The target is a DUF924 domain-containing protein.

Target sequence: MTRDATANDTAALDPHAREVLDFWFGEPGSAEFGHARKIWFNGGAAFDDVLRARFGALHDAACEGACDHWAATPLGALALIVVLDQFSRNIHRGTPRAFAADKKALALARRIVSAGWDAQLPSGHHRAFAYLPFEHDEADESQREAVRLCAGIRDEAGCAGYHDFALRHAAVIARFGRFPHRNAILGRASTDEEAAFLRQPGSSF

Starting nanobody, numbered sequentially along the chain: QLQLVESGGGLVQAGGSMRLSCAASRNIFFYRMGWHRQAPGKQRELVAKIGGDMTDYADSVKGRFTISRDNTKNTVYLQMNSLKVEDTAVYYCAAIDFLGVPDYWGQGTQVTVSS

Co-folded model of the target and the binder:
Amino acid sequence: MTRDATANDTAALDPHAREVLDFWFGEPGSAEFGHARKIWFNGGAAFDDVLRARFGALHDAACEGACDHWAATPLGALALIVVLDQFSRNIHRGTPRAFAADKKALALARRIVSAGWDAQLPSGHHRAFAYLPFEHDEADESQREAVRLCAGIRDEAGCAGYHDFALRHAAVIARFGRFPHRNAILGRASTDEEAAFLRQPGSSF
Amino acid sequence: QLQLVESGGGLVQAGGSMRLSCAASRNIFFYRMGWHRQAPGKQRELVAKIGGDMTDYADSVKGRFTISRDNTKNTVYLQMNSLKVEDTAVYYCAAIDFLGVPDYWGQGTQVTVSS
Repeated sequence: MTRDATANDTAALDPHAREVLDFWFGEPGSAEFGHARKIWFNGGAAFDDVLRARFGALHDAACEGACDHWAATPLGALALIVVLDQFSRNIHRGTPRAFAADKKALALARRIVSAGWDAQLPSGHHRAFAYLPFEHDEADESQREAVRLCAGIRDEAGCAGYHDFALRHAAVIARFGRFPHRNAILGRASTDEEAAFLRQPGSSF
Repeated sequence: QLQLVESGGGLVQAGGSMRLSCAASRNIFFYRMGWHRQAPGKQRELVAKIGGDMTDYADSVKGRFTISRDNTKNTVYLQMNSLKVEDTAVYYCAAIDFLGVPDYWGQGTQVTVSS
């Protein structure tokens, strides 16, 4: 490997972590990079099958700790968060496993923020995904952190919506202490108030 | 918040075509969008959904219906071809946010297919 200046070398990104980032955010230099991606909102059976076929084995390995070394760098840590937080929801949709890695993803998100690594990420969109584990956690403290962090990116191009979503999720946790939409999946009995909330149109789509 | 207004419904002969539109009051880029329908005496059923660029269809409409979205116009479409009497229903537009929490439904538009 030929290098311009060895003093400026950065830690090599694991090739699988690079593949995750390129898939989710686009390759650096591409037209997609730094912008919102349509694939983030693909959540049907067809897209879930694509993710399962391409990343299912990697997802299993990440859940078992085989990718923990990715967390040595800001980009590697973000890649691991995407696998644990986002790919779980596609690969394991409708089952408790969709949420099983959330605490691990949250621990990574906390480290990224406390180390100031989120400021080194390439765009507000990258930062938003590093923050999603806070938004997904069923604790008021995590929800307050998600709102604060997403407020910090709202003026970046295309990023205003993340703060609005964080506020909406925080309101659900403030009201119920948990996300009622997970109750059936997790085998949790809904309260009467939660059942009324869940009867609103547009249930599981 | 986000309001959804369906249009384009009405009376059409079997074998005909019709295009439904769903106008959103705000930017829909961060939403998964879908169409559902409810025939008289039946449960509401998913017809079609679209994420960013991938679509999914109920078996009963596959090959005949096409969902699409124009994020610059905040509008979702359902093109319905080769209509059958059993497609008669009230058609509803729906939006589900980034995290899969259902948020919004339109008021519905009636589609009636006559023989």

Every structure and effect described here rests on a computed prediction of the interface, not on measurement.

The first variant, R32V in CDR1, is expected to be a weaker binder than the starting design, which remains the template. R32 lies against the target's F41, G43 and F205, despite the like charge of the target's R93 nearby. The valine variant cannot be placed reliably, but so short a side chain probably fails to span those contacts.

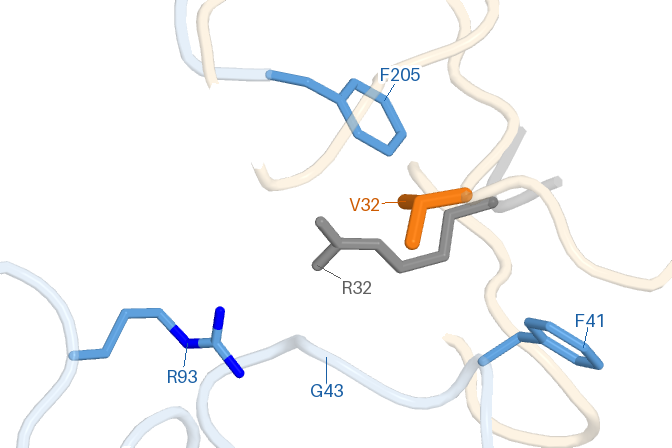
R32V beside target residues F41, G43, R93 and F205, with the old side chain gray, the new one orange and the target's residues blue. Dashes in these pictures mark polar contacts in a single prediction; the text follows the consensus of the predictions, so the two can differ.

R32F is also predicted to impair binding and is set aside. Again the binding geometry is uncertain. Since neither a small nor an aromatic hydrophobe replaces arginine, its long, flexible side chain may be worth more than relief from the nearby positive charge.

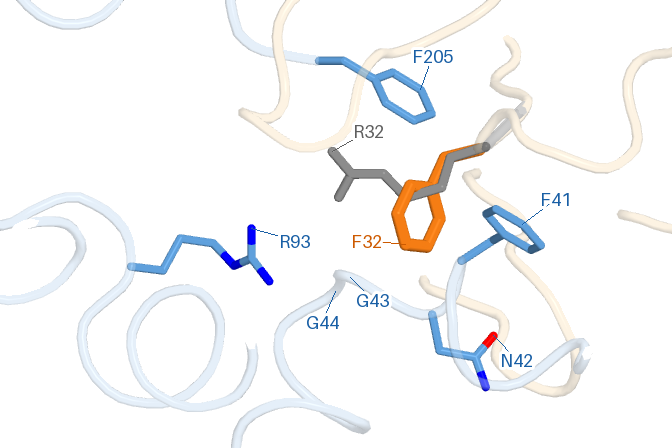
R32F among target residues F41, G43, R93 and F205.

In CDR2, G52Q gives a weaker predicted binder, so glycine stays. The backbone of G52 hydrogen-bonds to the target's N42, whereas the variant has no dependable placement. A side chain here may crowd the target or disturb the turn that presents this bond.

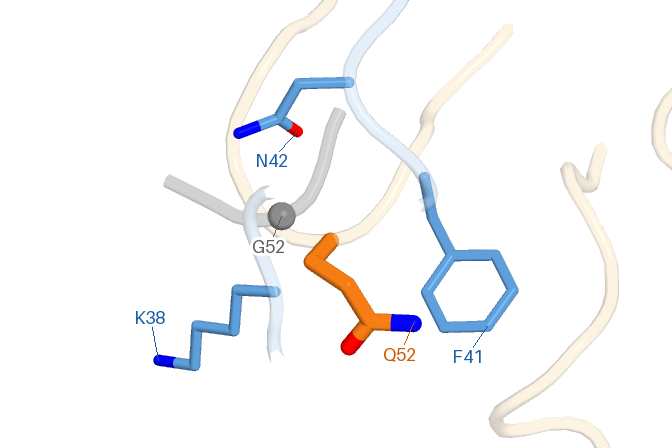
G52Q near target residues K38, F41 and N42.

P102D, in CDR3, is predicted to impair binding and is dropped. Proline rests on the target's loop residues G202 and S203. Where aspartate would sit is unclear, though a charge could be costly to shield from water here.

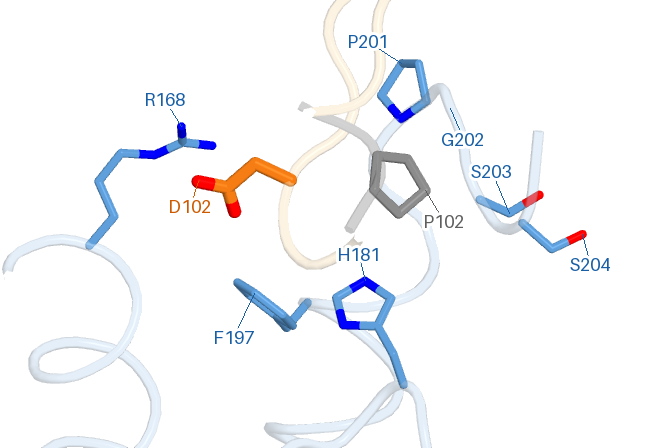
P102D with target residues including F197, G202 and S203.

P102L is predicted to improve binding and enters the template. Leucine trades proline's contacts with the target's G202 and S203 for the helical residues H169 and F197. Elsewhere, the binder's H36 and A94 reach the target's F205, and the binder's V101 reaches its F179, while framework residue W105 loses a hydrogen bond to the target's P201 backbone. Together with P102D, this suggests a preference for a nonpolar side chain with some reach.

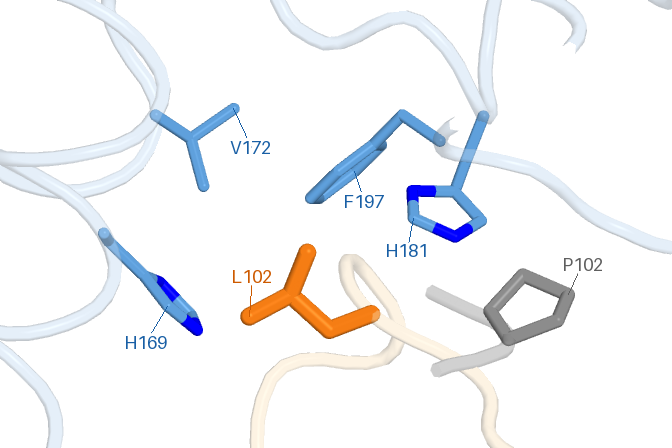
P102L beside target residues H169, V172, H181 and F197.

The variant combining F30M in CDR1 and M54D in CDR2 is expected to be a much stronger binder, and both mutations are kept. M30 retains phenylalanine's contacts with the target's F41 and F165 and adds Y162. D54 keeps the contacts with the target's N42 and F47, gives up A46, and hydrogen-bonds to the backbone of G43 and G44. The binder's G52 also gains a backbone bond to the target's F41, while R32 of the binder leaves that glycine pair. Flexible methionine suits an aromatic cluster and a carboxylate suits exposed backbone NH groups, but neither mutation can be credited alone.

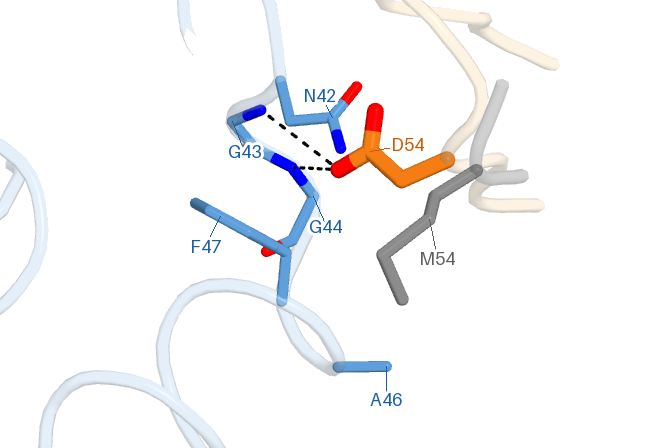
M54D against target residues N42, G43, G44, A46 and F47.

D54R is predicted to impair binding severely, so the template keeps aspartate. No trustworthy arrangement emerges for the variant. Arginine's bulky side chain donates hydrogen bonds rather than accepting them, so it probably cannot replace the bonds to the target's G43 and G44.

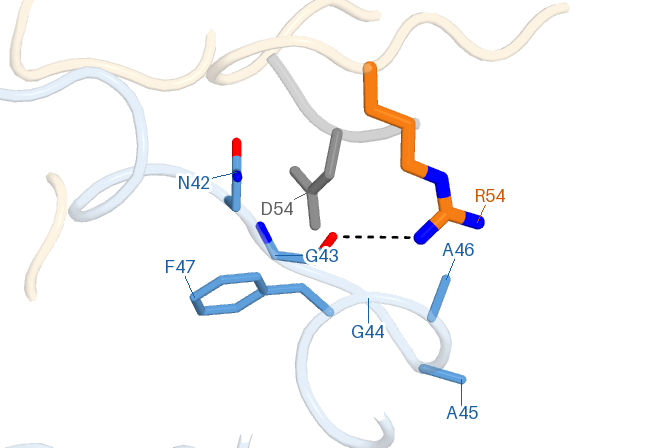
D54R alongside the target's N42 to F47 stretch.

With F98W in CDR3, the nanobody is expected to be a stronger binder, and this variant becomes the template. Tryptophan preserves phenylalanine's contacts with the target's F41, L132, Y162 and F165 and also touches F129. The larger ring system seems to fill this mostly aromatic pocket more completely.

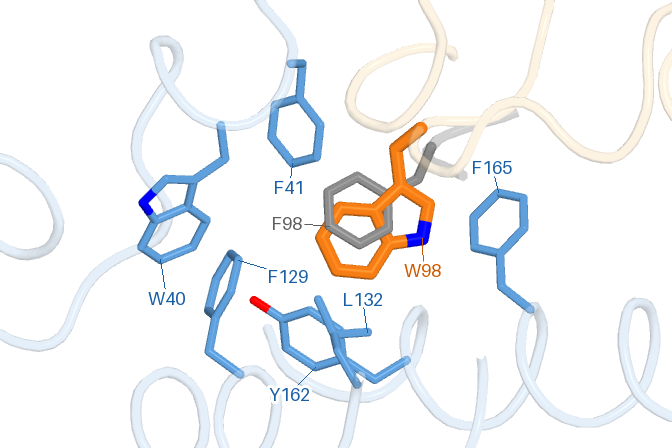
F98W among target residues F41, F129, L132, Y162 and F165.

A94I, at the base of CDR3, leaves predicted binding essentially unchanged and is not adopted. Alanine touches the target's F205, but isoleucine makes no consistent contact, and the binder's H36 loses that ring too. These particular contacts appear to contribute little.

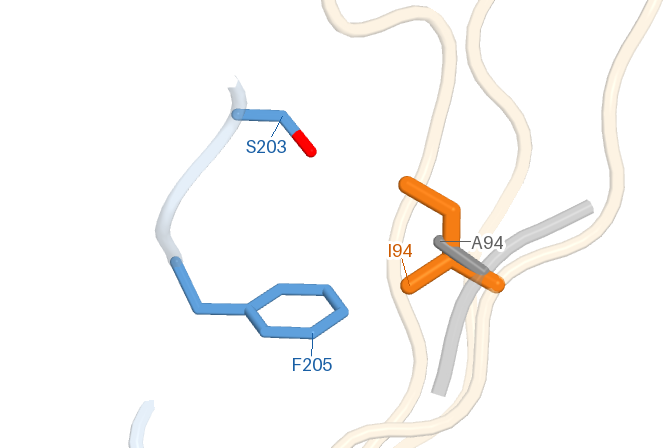
A94I near target residues S203 and F205.

M30S is expected to make a much weaker binder and is discarded. In the template, M30 nestles among the target's F41, G161, Y162 and F165. The variant's placement is uncertain, but small, polar serine would likely leave this hydrophobic patch unfilled.

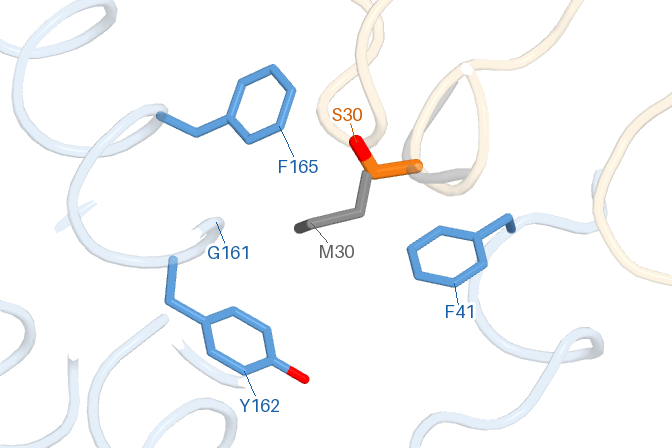
M30S with target residues F41, G161, Y162 and F165.

Predicted binding is impaired by L99D in CDR3, so leucine stays. It contacts the target's L132, E135, H136 and H169. Aspartate hydrogen-bonds to both histidines, but loses the target's L132 and brings a negative charge close to its E135. Repulsion and lost hydrophobic contact plausibly outweigh the new bonds and an added contact between the binder's L102 and the target's V172.

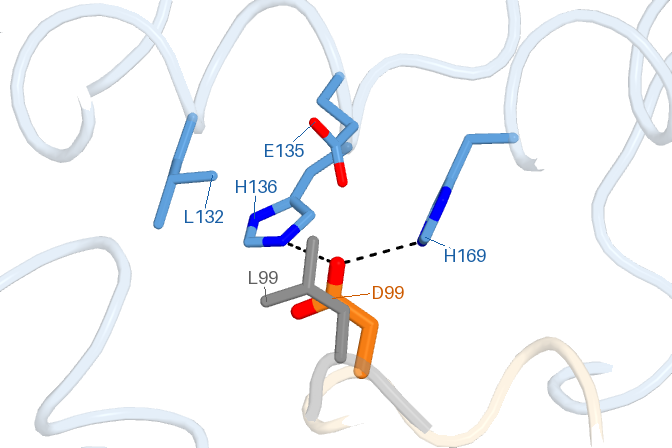
L99D beside target residues L132, E135, H136 and H169.

R26E, a charge reversal in CDR1, is predicted to improve binding and joins the template. Arginine forms a salt bridge with the target's D164 while sitting near its like-charged R168. Glutamate does the reverse, pairing with R168 and lying near D164. Each has both an attraction and a repulsion, so the contacts do not settle the reason. The new pairing may be better placed, and the binder's L102 also picks up the target's V172.

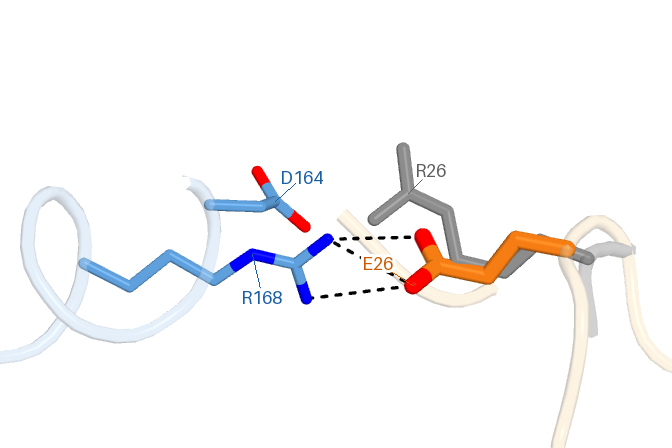
R26E next to target residues D164 and R168.

M30K is predicted to impair binding greatly, and methionine is retained. The lysine variant cannot be positioned with confidence. Lysine has the length that serine lacks but would bring a charge among the target's F41, Y162 and F165, so the two results suggest that this site needs both size and nonpolar character.

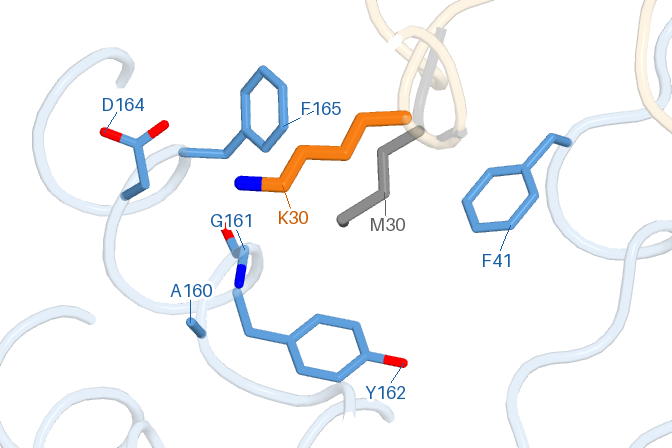
M30K with target residues including F41, G161, Y162 and F165.

The Y31N variant, in CDR1, is expected to be a far weaker binder and is not kept. Tyrosine lies on the target's F165 and hydrogen-bonds to its R168. Asparagine only grazes that ring and loses the bond, probably because it is too short to serve both partners.

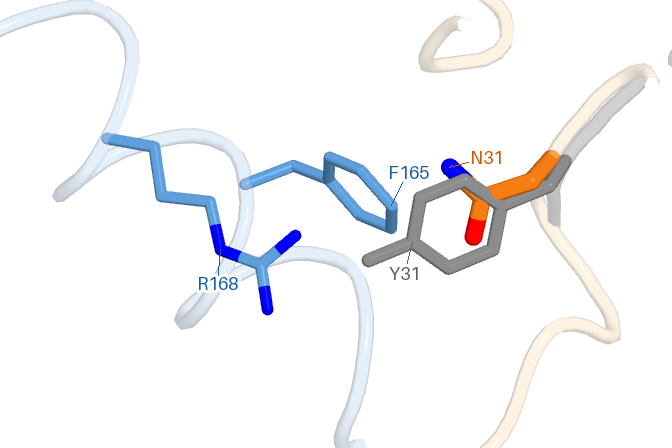
Y31N beside target residues F165 and R168.

G51S in CDR2 is predicted to impair binding, leaving the template unchanged. Both glycine and serine make only glancing contact around the target's F41 and N42. The losses fall on other binder residues: G52 gives up its backbone bonds to both, and R32 its contact with the phenylalanine. Glycine may permit the loop shape that these interactions need.

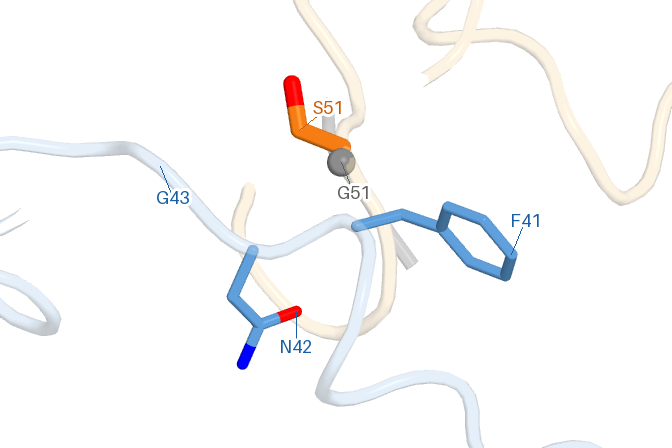
G51S near target residues F41, N42 and G43.

A much weaker binder is expected from D97T in CDR3, so aspartate remains. D97 contacts the target's F165 and H169 and hydrogen-bonds to the histidine, while threonine keeps only the phenylalanine contact. Its short, branched side chain apparently cannot stand in for the carboxylate.

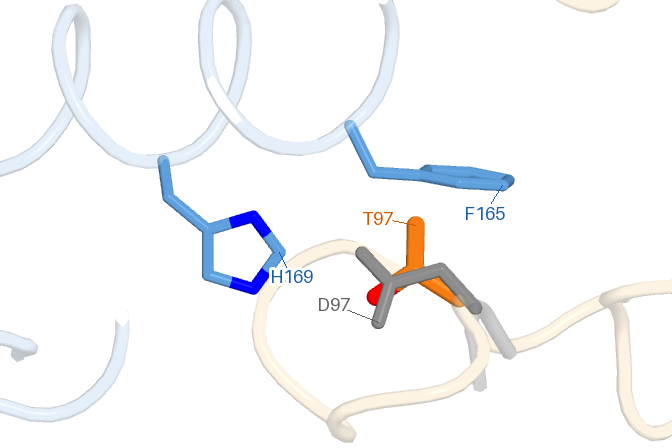
D97T with target residues F165 and H169.

Y104S, at the end of CDR3, is predicted to impair binding sharply and is not carried forward. Tyrosine merely brushes the target's R168, and serine has no stable contact. However, the binder's L102 loses the target's V172 and F197, even as the binder's R32 gains a hydrogen bond to the target's F41 backbone. Y104 may therefore act indirectly, by bracing CDR3.

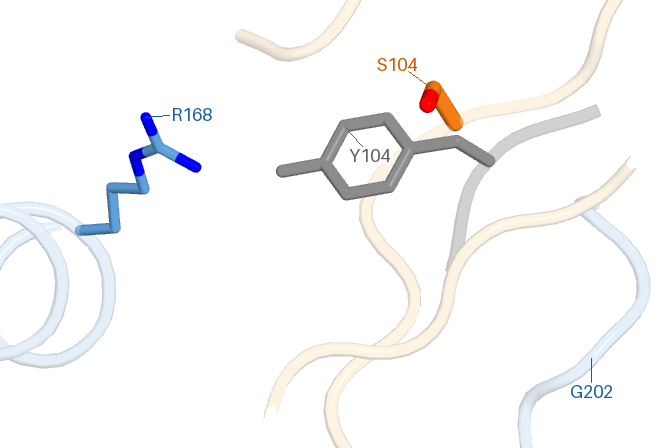
Y104S near target residues R168 and G202.

The best design carries R26E, F30M, M54D, F98W and P102L. It is expected to be a much stronger binder than the start, and its interface is predicted with confidence.

Final sequence: QLQLVESGGGLVQAGGSMRLSCAASENIFMYRMGWHRQAPGKQRELVAKIGGDDTDYADSVKGRFTISRDNTKNTVYLQMNSLKVEDTAVYYCAAIDWLGVLDYWGQGTQVTVSS

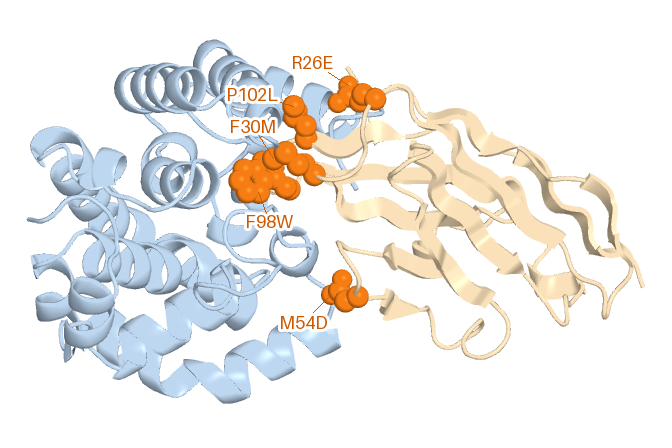
The final complex, with the target pale blue, the binder pale orange and the side chains that differ from the start as orange spheres.

Against this target, the predictions favor a well-filled hydrophobic center. A large aromatic at binder position 98 and a sizeable nonpolar residue such as methionine at 30 cover the target's F41, Y162 and F165. Leucine suits binder position 99, facing the target's L132, and position 102, facing its V172 and F197.

Around that center, they favor specifically placed polar groups on the binder: aspartate at 54 for the target's G43 and G44 backbone, aspartate at 97 for its H169, and glutamate at 26 and tyrosine at 31 for its R168. They also favor keeping the binder's long R32, along with G51, G52 and Y104, which probably support loop shape.

The mutations to avoid are those that shrink binder positions 30, 31 or 104, add side chains at 51 or 52, put valine or phenylalanine at 32, or remove the carboxylate at 97. Charge needs the same care, since lysine at 30, arginine at 54 and aspartate at 99 or 102 are all predicted to impair binding.